Scientist: How does a nanobody grip a surface where acidic side chains, which are costly to pull out of water, lie among small hydrophobic patches? That is the problem on this DNA-binding helix-turn-helix protein from Providencia.

The target sequence is: MNNNHTISEIIGHKIKFIRERKKLPLQEVADAVGIDEMQQIRYEKGQSRIPIDKLKQYADYFGINMVTFFIFTEVEKKKIREHVKKTEKFIS

The starting nanobody is: EVQLVESGGGLVQTGDSLRLSCAASGSIIGKDSTAWFRQAPGKQRELVARVTPDGETFYADFAKVRFTISRDTAKQTVYLQMSSLRPEDTAVYYCAVYRDGRRYWGQGTQVTVSS

The two are predicted to dock like this:
Amino acid sequence: MNNNHTISEIIGHKIKFIRERKKLPLQEVADAVGIDEMQQIRYEKGQSRIPIDKLKQYADYFGINMVTFFIFTEVEKKKIREHVKKTEKFIS
Amino acid sequence: EVQLVESGGGLVQTGDSLRLSCAASGSIIGKDSTAWFRQAPGKQRELVARVTPDGETFYADFAKVRFTISRDTAKQTVYLQMSSLRPEDTAVYYCAVYRDGRRYWGQGTQVTVSS
Repeated sequence: MNNNHTISEIIGHKIKFIRERKKLPLQEVADAVGIDEMQQIRYEKGQSRIPIDKLKQYADYFGINMVTFFIFTEVEKKKIREHVKKTEKFIS
Repeated sequence: EVQLVESGGGLVQTGDSLRLSCAASGSIIGKDSTAWFRQAPGKQRELVARVTPDGETFYADFAKVRFTISRDTAKQTVYLQMSSLRPEDTAVYYCAVYRDGRRYWGQGTQVTVSS
């Protein structure tokens, strides 16, 4: 399966990390954004695209600025660059 | 066994205040996150407010200004103080607790706000 969800996958892992650092139950976070537990798991694993409105809801719940989700590490930036490069080569 | 009993609902007028109470069995308040949800006719149940064992609060956007969640650990009771009530606040209000990876619900208390 070609994963076109590279950014969603990275952001999903960040959501999981914040939830675990705050020691929040998975169901509690899912409730805060209005989804069921299975959808929360799919988002955290990068198995579903995360709608922008849901991302705002996560930011509000965690008490952070939504922009924080887009502050990438060097490893993550490399993943994104590699994905973009593949897409450009395929299209060109 | 987790048991939650809501009270304090009723019929009120626009602009009124109302305090909901949730009596919890055992030693729940102060050990588990507790929350208030509401369900308006034809809508999905939605989070109103939550308080953690450490006393940190979270409010949905619609509730931030007008509603306050609080608790009394000695009485094992969590409260929802609602002010400046509007017709759109009409709903069944549920108390909830997050324990052992599960959500436990009370039976709910009806709040009806007339114009």

Colleague: All the structures and outcomes here are computed, and none is measured. Numbering runs sequentially along each chain, without an antibody scheme. The starting nanobody is the first working design, and it has no reliable placement on the target.

Scientist: Round one is S33D, in the binder's CDR1. What happens?

Colleague: Ser33 has no assignable contacts yet. The substitution is predicted to diminish binding, and the placement stays uncertain. Extra negative charge may suit an acidic surface poorly, though no contact shows this.

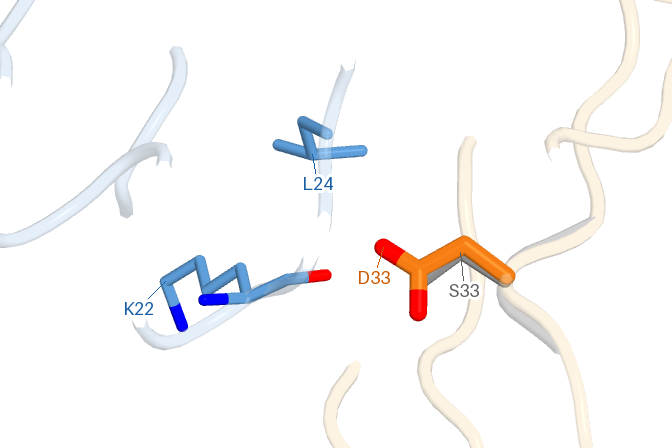
S33D near target Lys22 and Leu24, with the old binder overlaid on the new pose; close-ups show old side chains in gray, new ones in orange and target residues in blue. Each close-up shows one of several predicted models, with close polar atoms joined by dashes; a bond that most other predictions lack is treated as absent in the text.

Scientist: What about Y98E, in CDR3?

Colleague: Tyr98 likewise has no known partner at this stage. Glutamate is predicted to be damaging, and the binder remains unplaced. Trading a broad ring for a carboxylate plausibly removes packing surface.

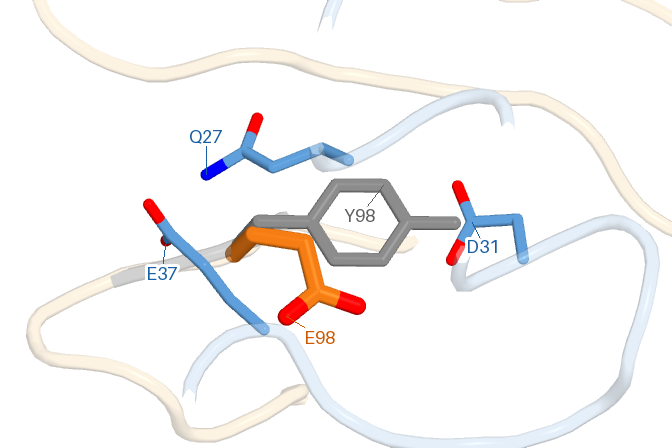
Y98E with target Gln27, Asp31 and Glu37, the old binder overlaid on the new pose.

Scientist: And F58K, in CDR2?

Colleague: Phe58's contacts are also undefined. Lysine is predicted to destabilize the complex, with no dependable pose emerging. Positive charge apparently cannot stand in for the ring here.

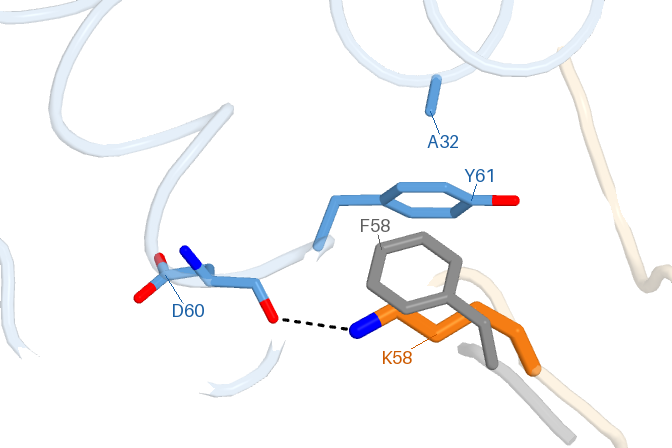
F58K with target Ala32, Asp60 and Tyr61.

Scientist: Round four combines R99E and D100M in CDR3. How does that fare?

Colleague: Neither Arg99 nor Asp100 has a defined partner. Together, the substitutions are predicted to boost binding greatly, and both enter the working design. The binder now has a credible pose, yet neither Glu99 nor Met100 holds a consistent target contact. They may alter how the loop presents its other residues, but the credit cannot be divided between them.

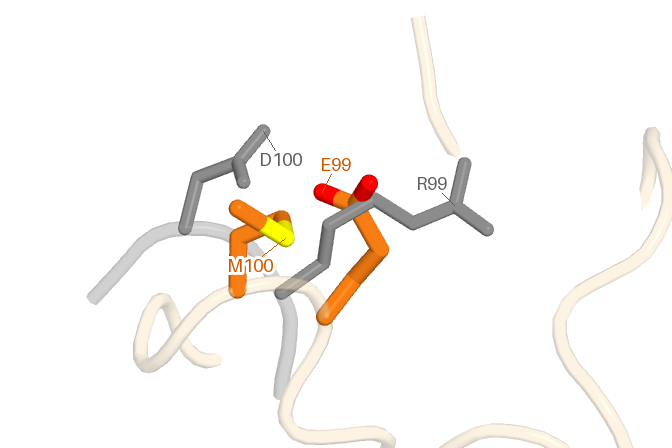
R99E and D100M, with no target residue close enough to draw.

Scientist: What does S33T do in that design?

Colleague: Binder Ser33 hydrogen-bonds to target Glu28, on a helix. Threonine is predicted to be severely damaging. It rests against Glu28 without the hydrogen bond, so its extra methyl may crowd a closely fitted spot. Serine stays.

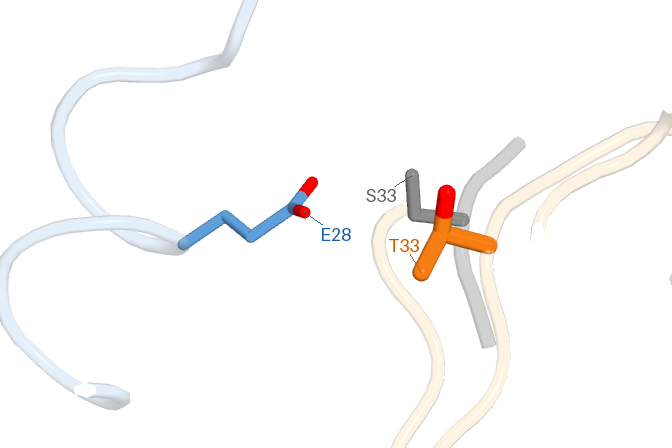
S33T with target Glu28.

Scientist: Suppose CDR3 takes Y98R and R103Y together.

Colleague: Binder Tyr98 lies against target Gln27, Glu28 and Asp31, hydrogen-bonding to that aspartate. Binder Arg103 touches Gln27 and Asp31 and forms a salt bridge with the latter. The exchange is predicted to destabilize the complex greatly, and the pose becomes unreliable. Ring and charge probably each need their own position, although this round cannot separate the two losses.

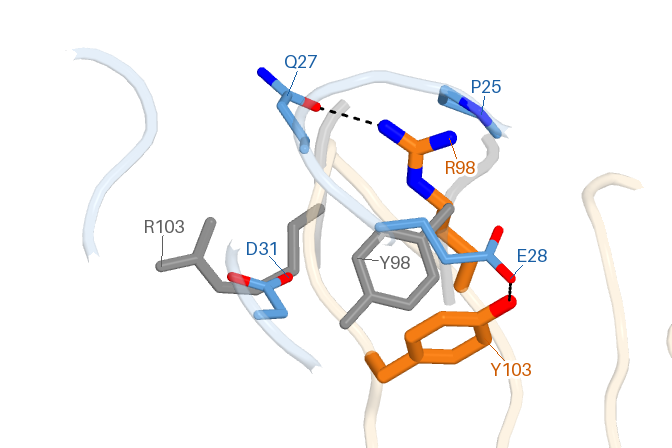
Y98R and R103Y with target Pro25, Gln27, Glu28 and Asp31.

Scientist: Round seven is K31T, in CDR1. What does the lysine touch?

Colleague: Binder Lys31 touches nothing on the target consistently. Threonine is predicted to diminish binding sharply, so lysine stays. Thr31 has no lasting partner either, leaving the contacts no help as an explanation. Loop shape or long-range attraction to the acidic site might matter.

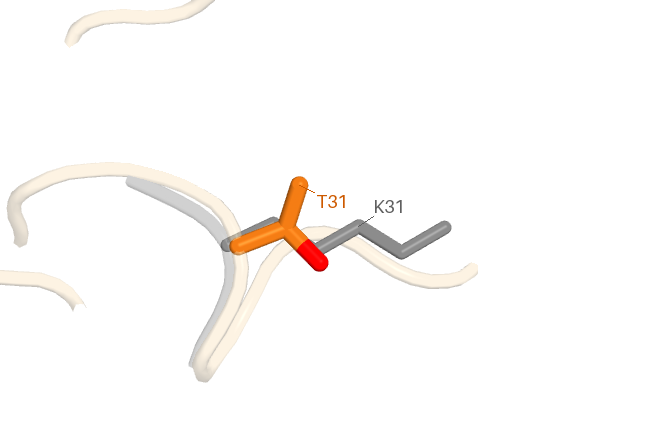
K31T, with no target residue near enough to show.

Scientist: How about S33T paired with F58H?

Colleague: Binder Ser33 has its hydrogen bond to target Glu28, while binder Phe58 sits against target Asp60 and Tyr61. The pair is predicted to be highly damaging, and the placement is no longer trustworthy. A smaller, more polar ring may pack less well, but S33T is costly alone, so histidine's share is unknown.

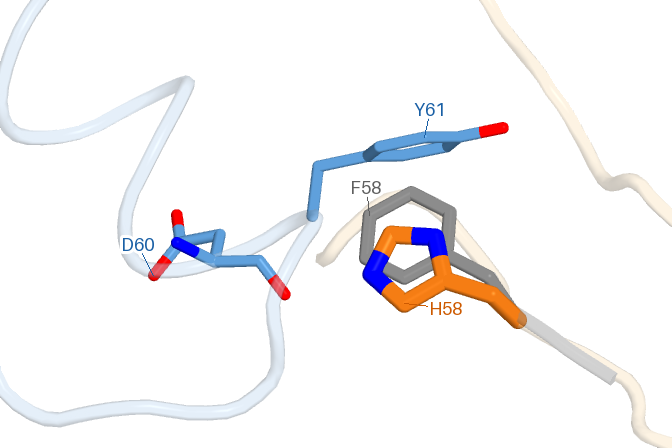
F58H with target Asp60 and Tyr61, the variant overlaid on the earlier design's pose.

Scientist: What of R103F by itself?

Colleague: It replaces the binder arginine that lies along target Gln27 and pairs with Asp31. A large destabilization of the complex is predicted, with no reliable pose left. Phenylalanine offers bulk but cannot compensate a carboxylate, which suggests that the salt bridge matters.

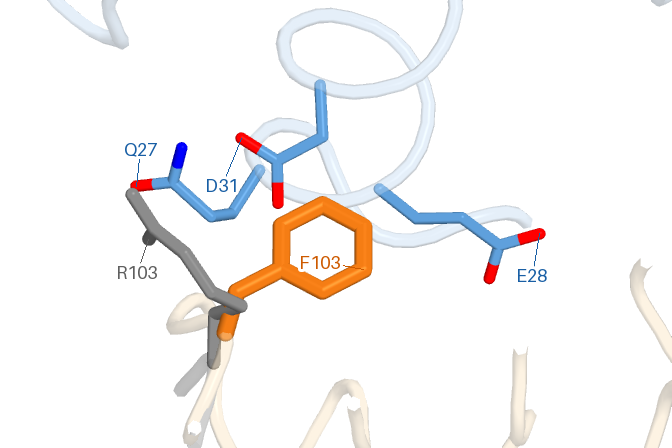
R103F with target Gln27, Glu28 and Asp31, the variant overlaid on the earlier design's pose.

Scientist: Round ten is D32N, in CDR1. What follows?

Colleague: Binder Asp32 has no persistent target contact. Asparagine is predicted to be advantageous and joins the working design. It makes no persistent contact either, so any explanation is indirect. An amide keeps roughly the same shape while removing a negative charge, perhaps easing repulsion from the target's acids.

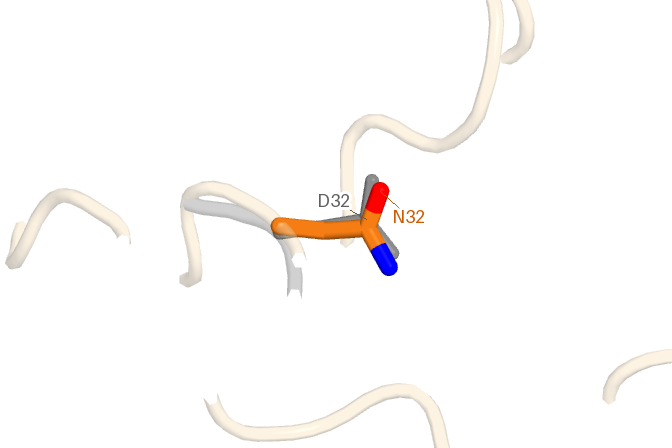
D32N, with no target residue within drawing range.

Scientist: And F58N, on that design?

Colleague: Binder Phe58 still leans on target Asp60 and Tyr61. Asparagine is predicted to diminish binding greatly, and the pose turns uncertain. With the substitution made alone, the likely lesson is that a small polar group cannot replace the ring's broad packing surface.

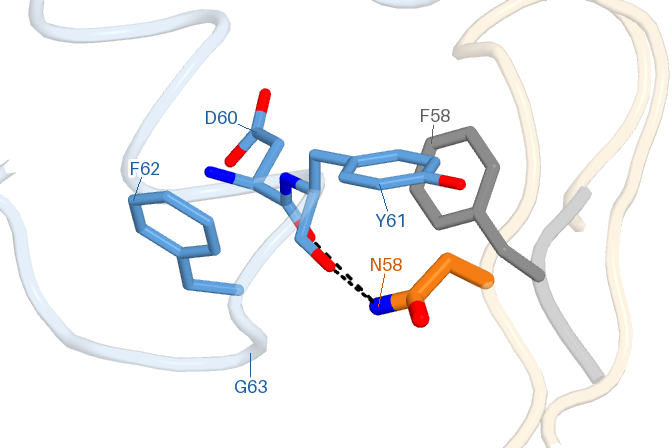
F58N with target Asp60, Tyr61, Phe62 and Gly63.

Scientist: How does S33T fare with Asn32 beside it?

Colleague: Binder Ser33 is still hydrogen-bonded to target Glu28. The substitution is again predicted to destabilize the complex severely. Thr33 touches Glu28 without that bond, and binder Tyr98 loses a contact that the working design now makes with target Pro25, in a loop. The branched side chain may shift how the binder sits.

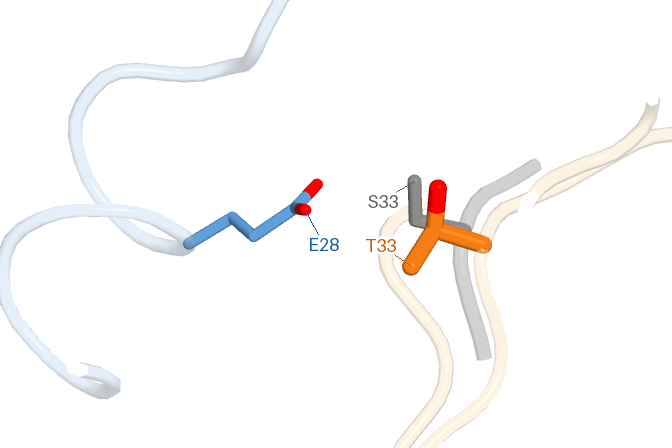
S33T beside target Glu28.

Scientist: Round thirteen is G101K, in CDR3. What is the effect?

Colleague: Binder Gly101 has no regular partner on the target. Lysine is predicted to stabilize the complex and is carried forward. It gains no regular partner, so direct contacts do not account for this. Added positive charge could help at a distance, or replacing glycine could restrain the loop.

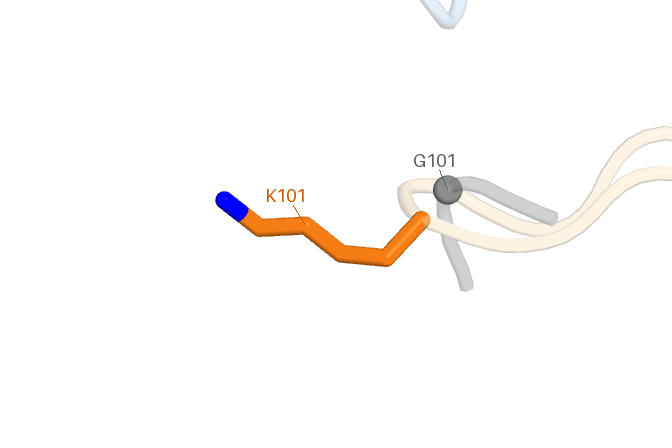
G101K, with no target residue close enough to appear.

Scientist: What happens with Y98M and R103E together?

Colleague: Binder Tyr98 covers target Pro25, Gln27, Glu28 and Asp31. Its hydrogen bond and Arg103's salt bridge both go to Asp31. The combination is predicted to be very damaging, and no convincing pose survives. Methionine lacks the hydroxyl and glutamate would repel Asp31, so either or both could be responsible.

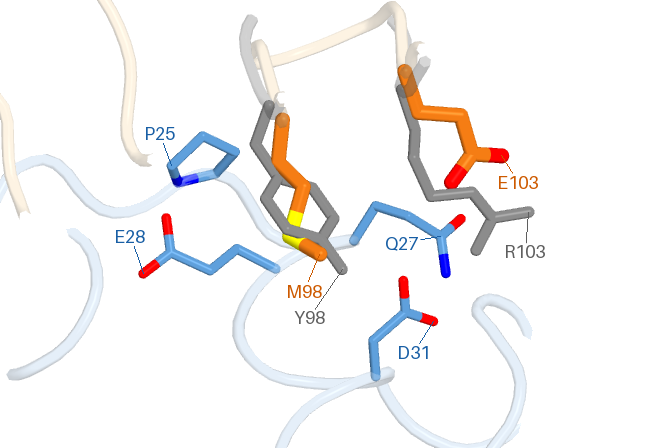
Y98M and R103E with target Pro25, Gln27, Glu28 and Asp31, the variant overlaid on the earlier design's pose.

Scientist: And Y98L alone?

Colleague: It replaces that same binder tyrosine, with its spread of packing and its hydrogen bond to target Asp31. Leucine is predicted to diminish binding heavily, leaving the placement unresolved. Hydrophobicity alone seems insufficient, though the variants cannot tell us whether the ring or the hydroxyl matters more.

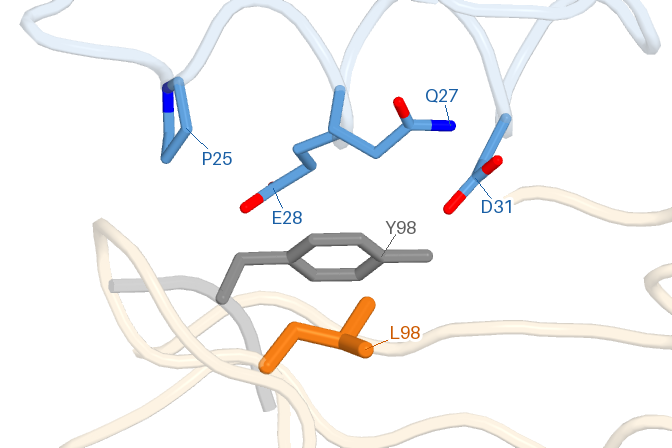
Y98L with target Pro25, Gln27, Glu28 and Asp31.

Scientist: What about S33T together with F58Y?

Colleague: Beforehand, binder Ser33 bonds to target Glu28 and binder Phe58 rests on target Asp60 and Tyr61. The pair is predicted to be damaging, though less dramatically than S33T alone in earlier designs. Thr33 both touches and hydrogen-bonds to Glu28, and Tyr58 keeps the ring's contacts. However, binder Arg50 loses its salt bridge to Glu28, binder Tyr98 leaves Pro25, and binder Asp61 comes near the like-charged target Asp60. Those shifts probably explain the cost, but neither substitution is isolated here.

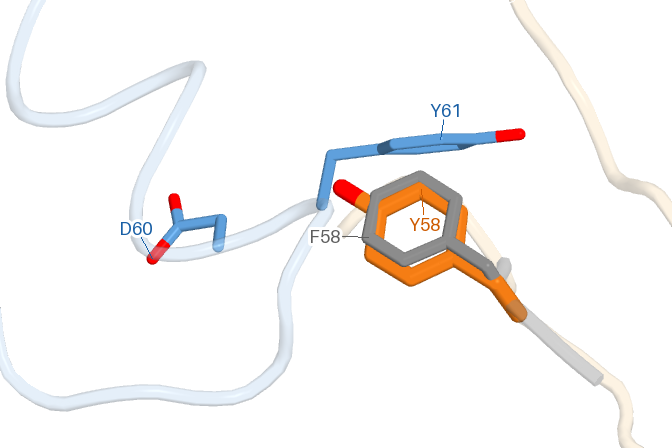
F58Y with target Asp60 and Tyr61.

Scientist: Which design comes out best overall?

Colleague: The one carrying D32N, R99E, D100M and G101K. Its interface is modelled with confidence, and it is predicted to bind far better than the start. Of the substituted residues, only Met100 ends up with a steady contact, against target Pro25.

Its sequence is: EVQLVESGGGLVQTGDSLRLSCAASGSIIGKNSTAWFRQAPGKQRELVARVTPDGETFYADFAKVRFTISRDTAKQTVYLQMSSLRPEDTAVYYCAVYEMKRRYWGQGTQVTVSS

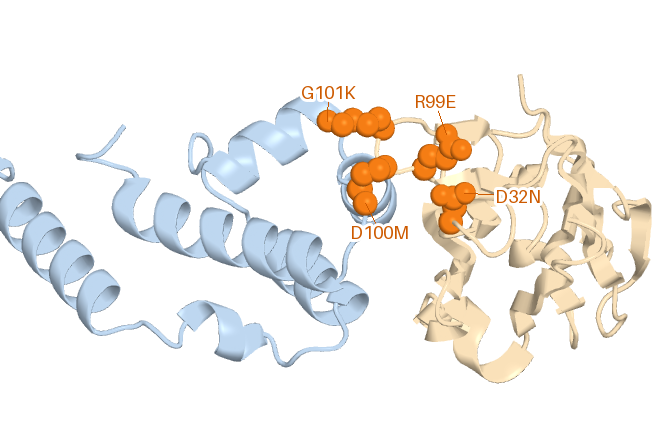
The whole final complex, with the target in pale blue, the binder in pale orange and side chains that differ from the start as orange spheres.

Scientist: So what does this target want from a binder?

Colleague: The predictions favor well-placed partners for its acids, surrounded by aromatic packing. Target Glu28 takes a small hydroxyl from binder Ser33 and a positive charge from Arg50. Target Asp31 takes a hydrogen bond from binder Tyr98 and a salt bridge from Arg103, while Tyr98 also spans Pro25 and Gln27. On the Asp60 and Tyr61 patch, the preference is for an aromatic ring like binder Phe58, with Arg50 also bonding to Tyr61. Binder framework residues Phe37 and Leu47 add packing, the first on target Asp31 and the second on Ala32 and Tyr61, though they and Arg50 are never varied.

Away from direct contact, the predictions favor lysine at binder positions 31 and 101, a neutral amide at 32, and Glu99 together with Met100, so charge alone is no complete guide. They argue against branching or an acid at 33, lysine or a small polar residue at 58, giving up the tyrosine at 98, and removing the positive charge at 103.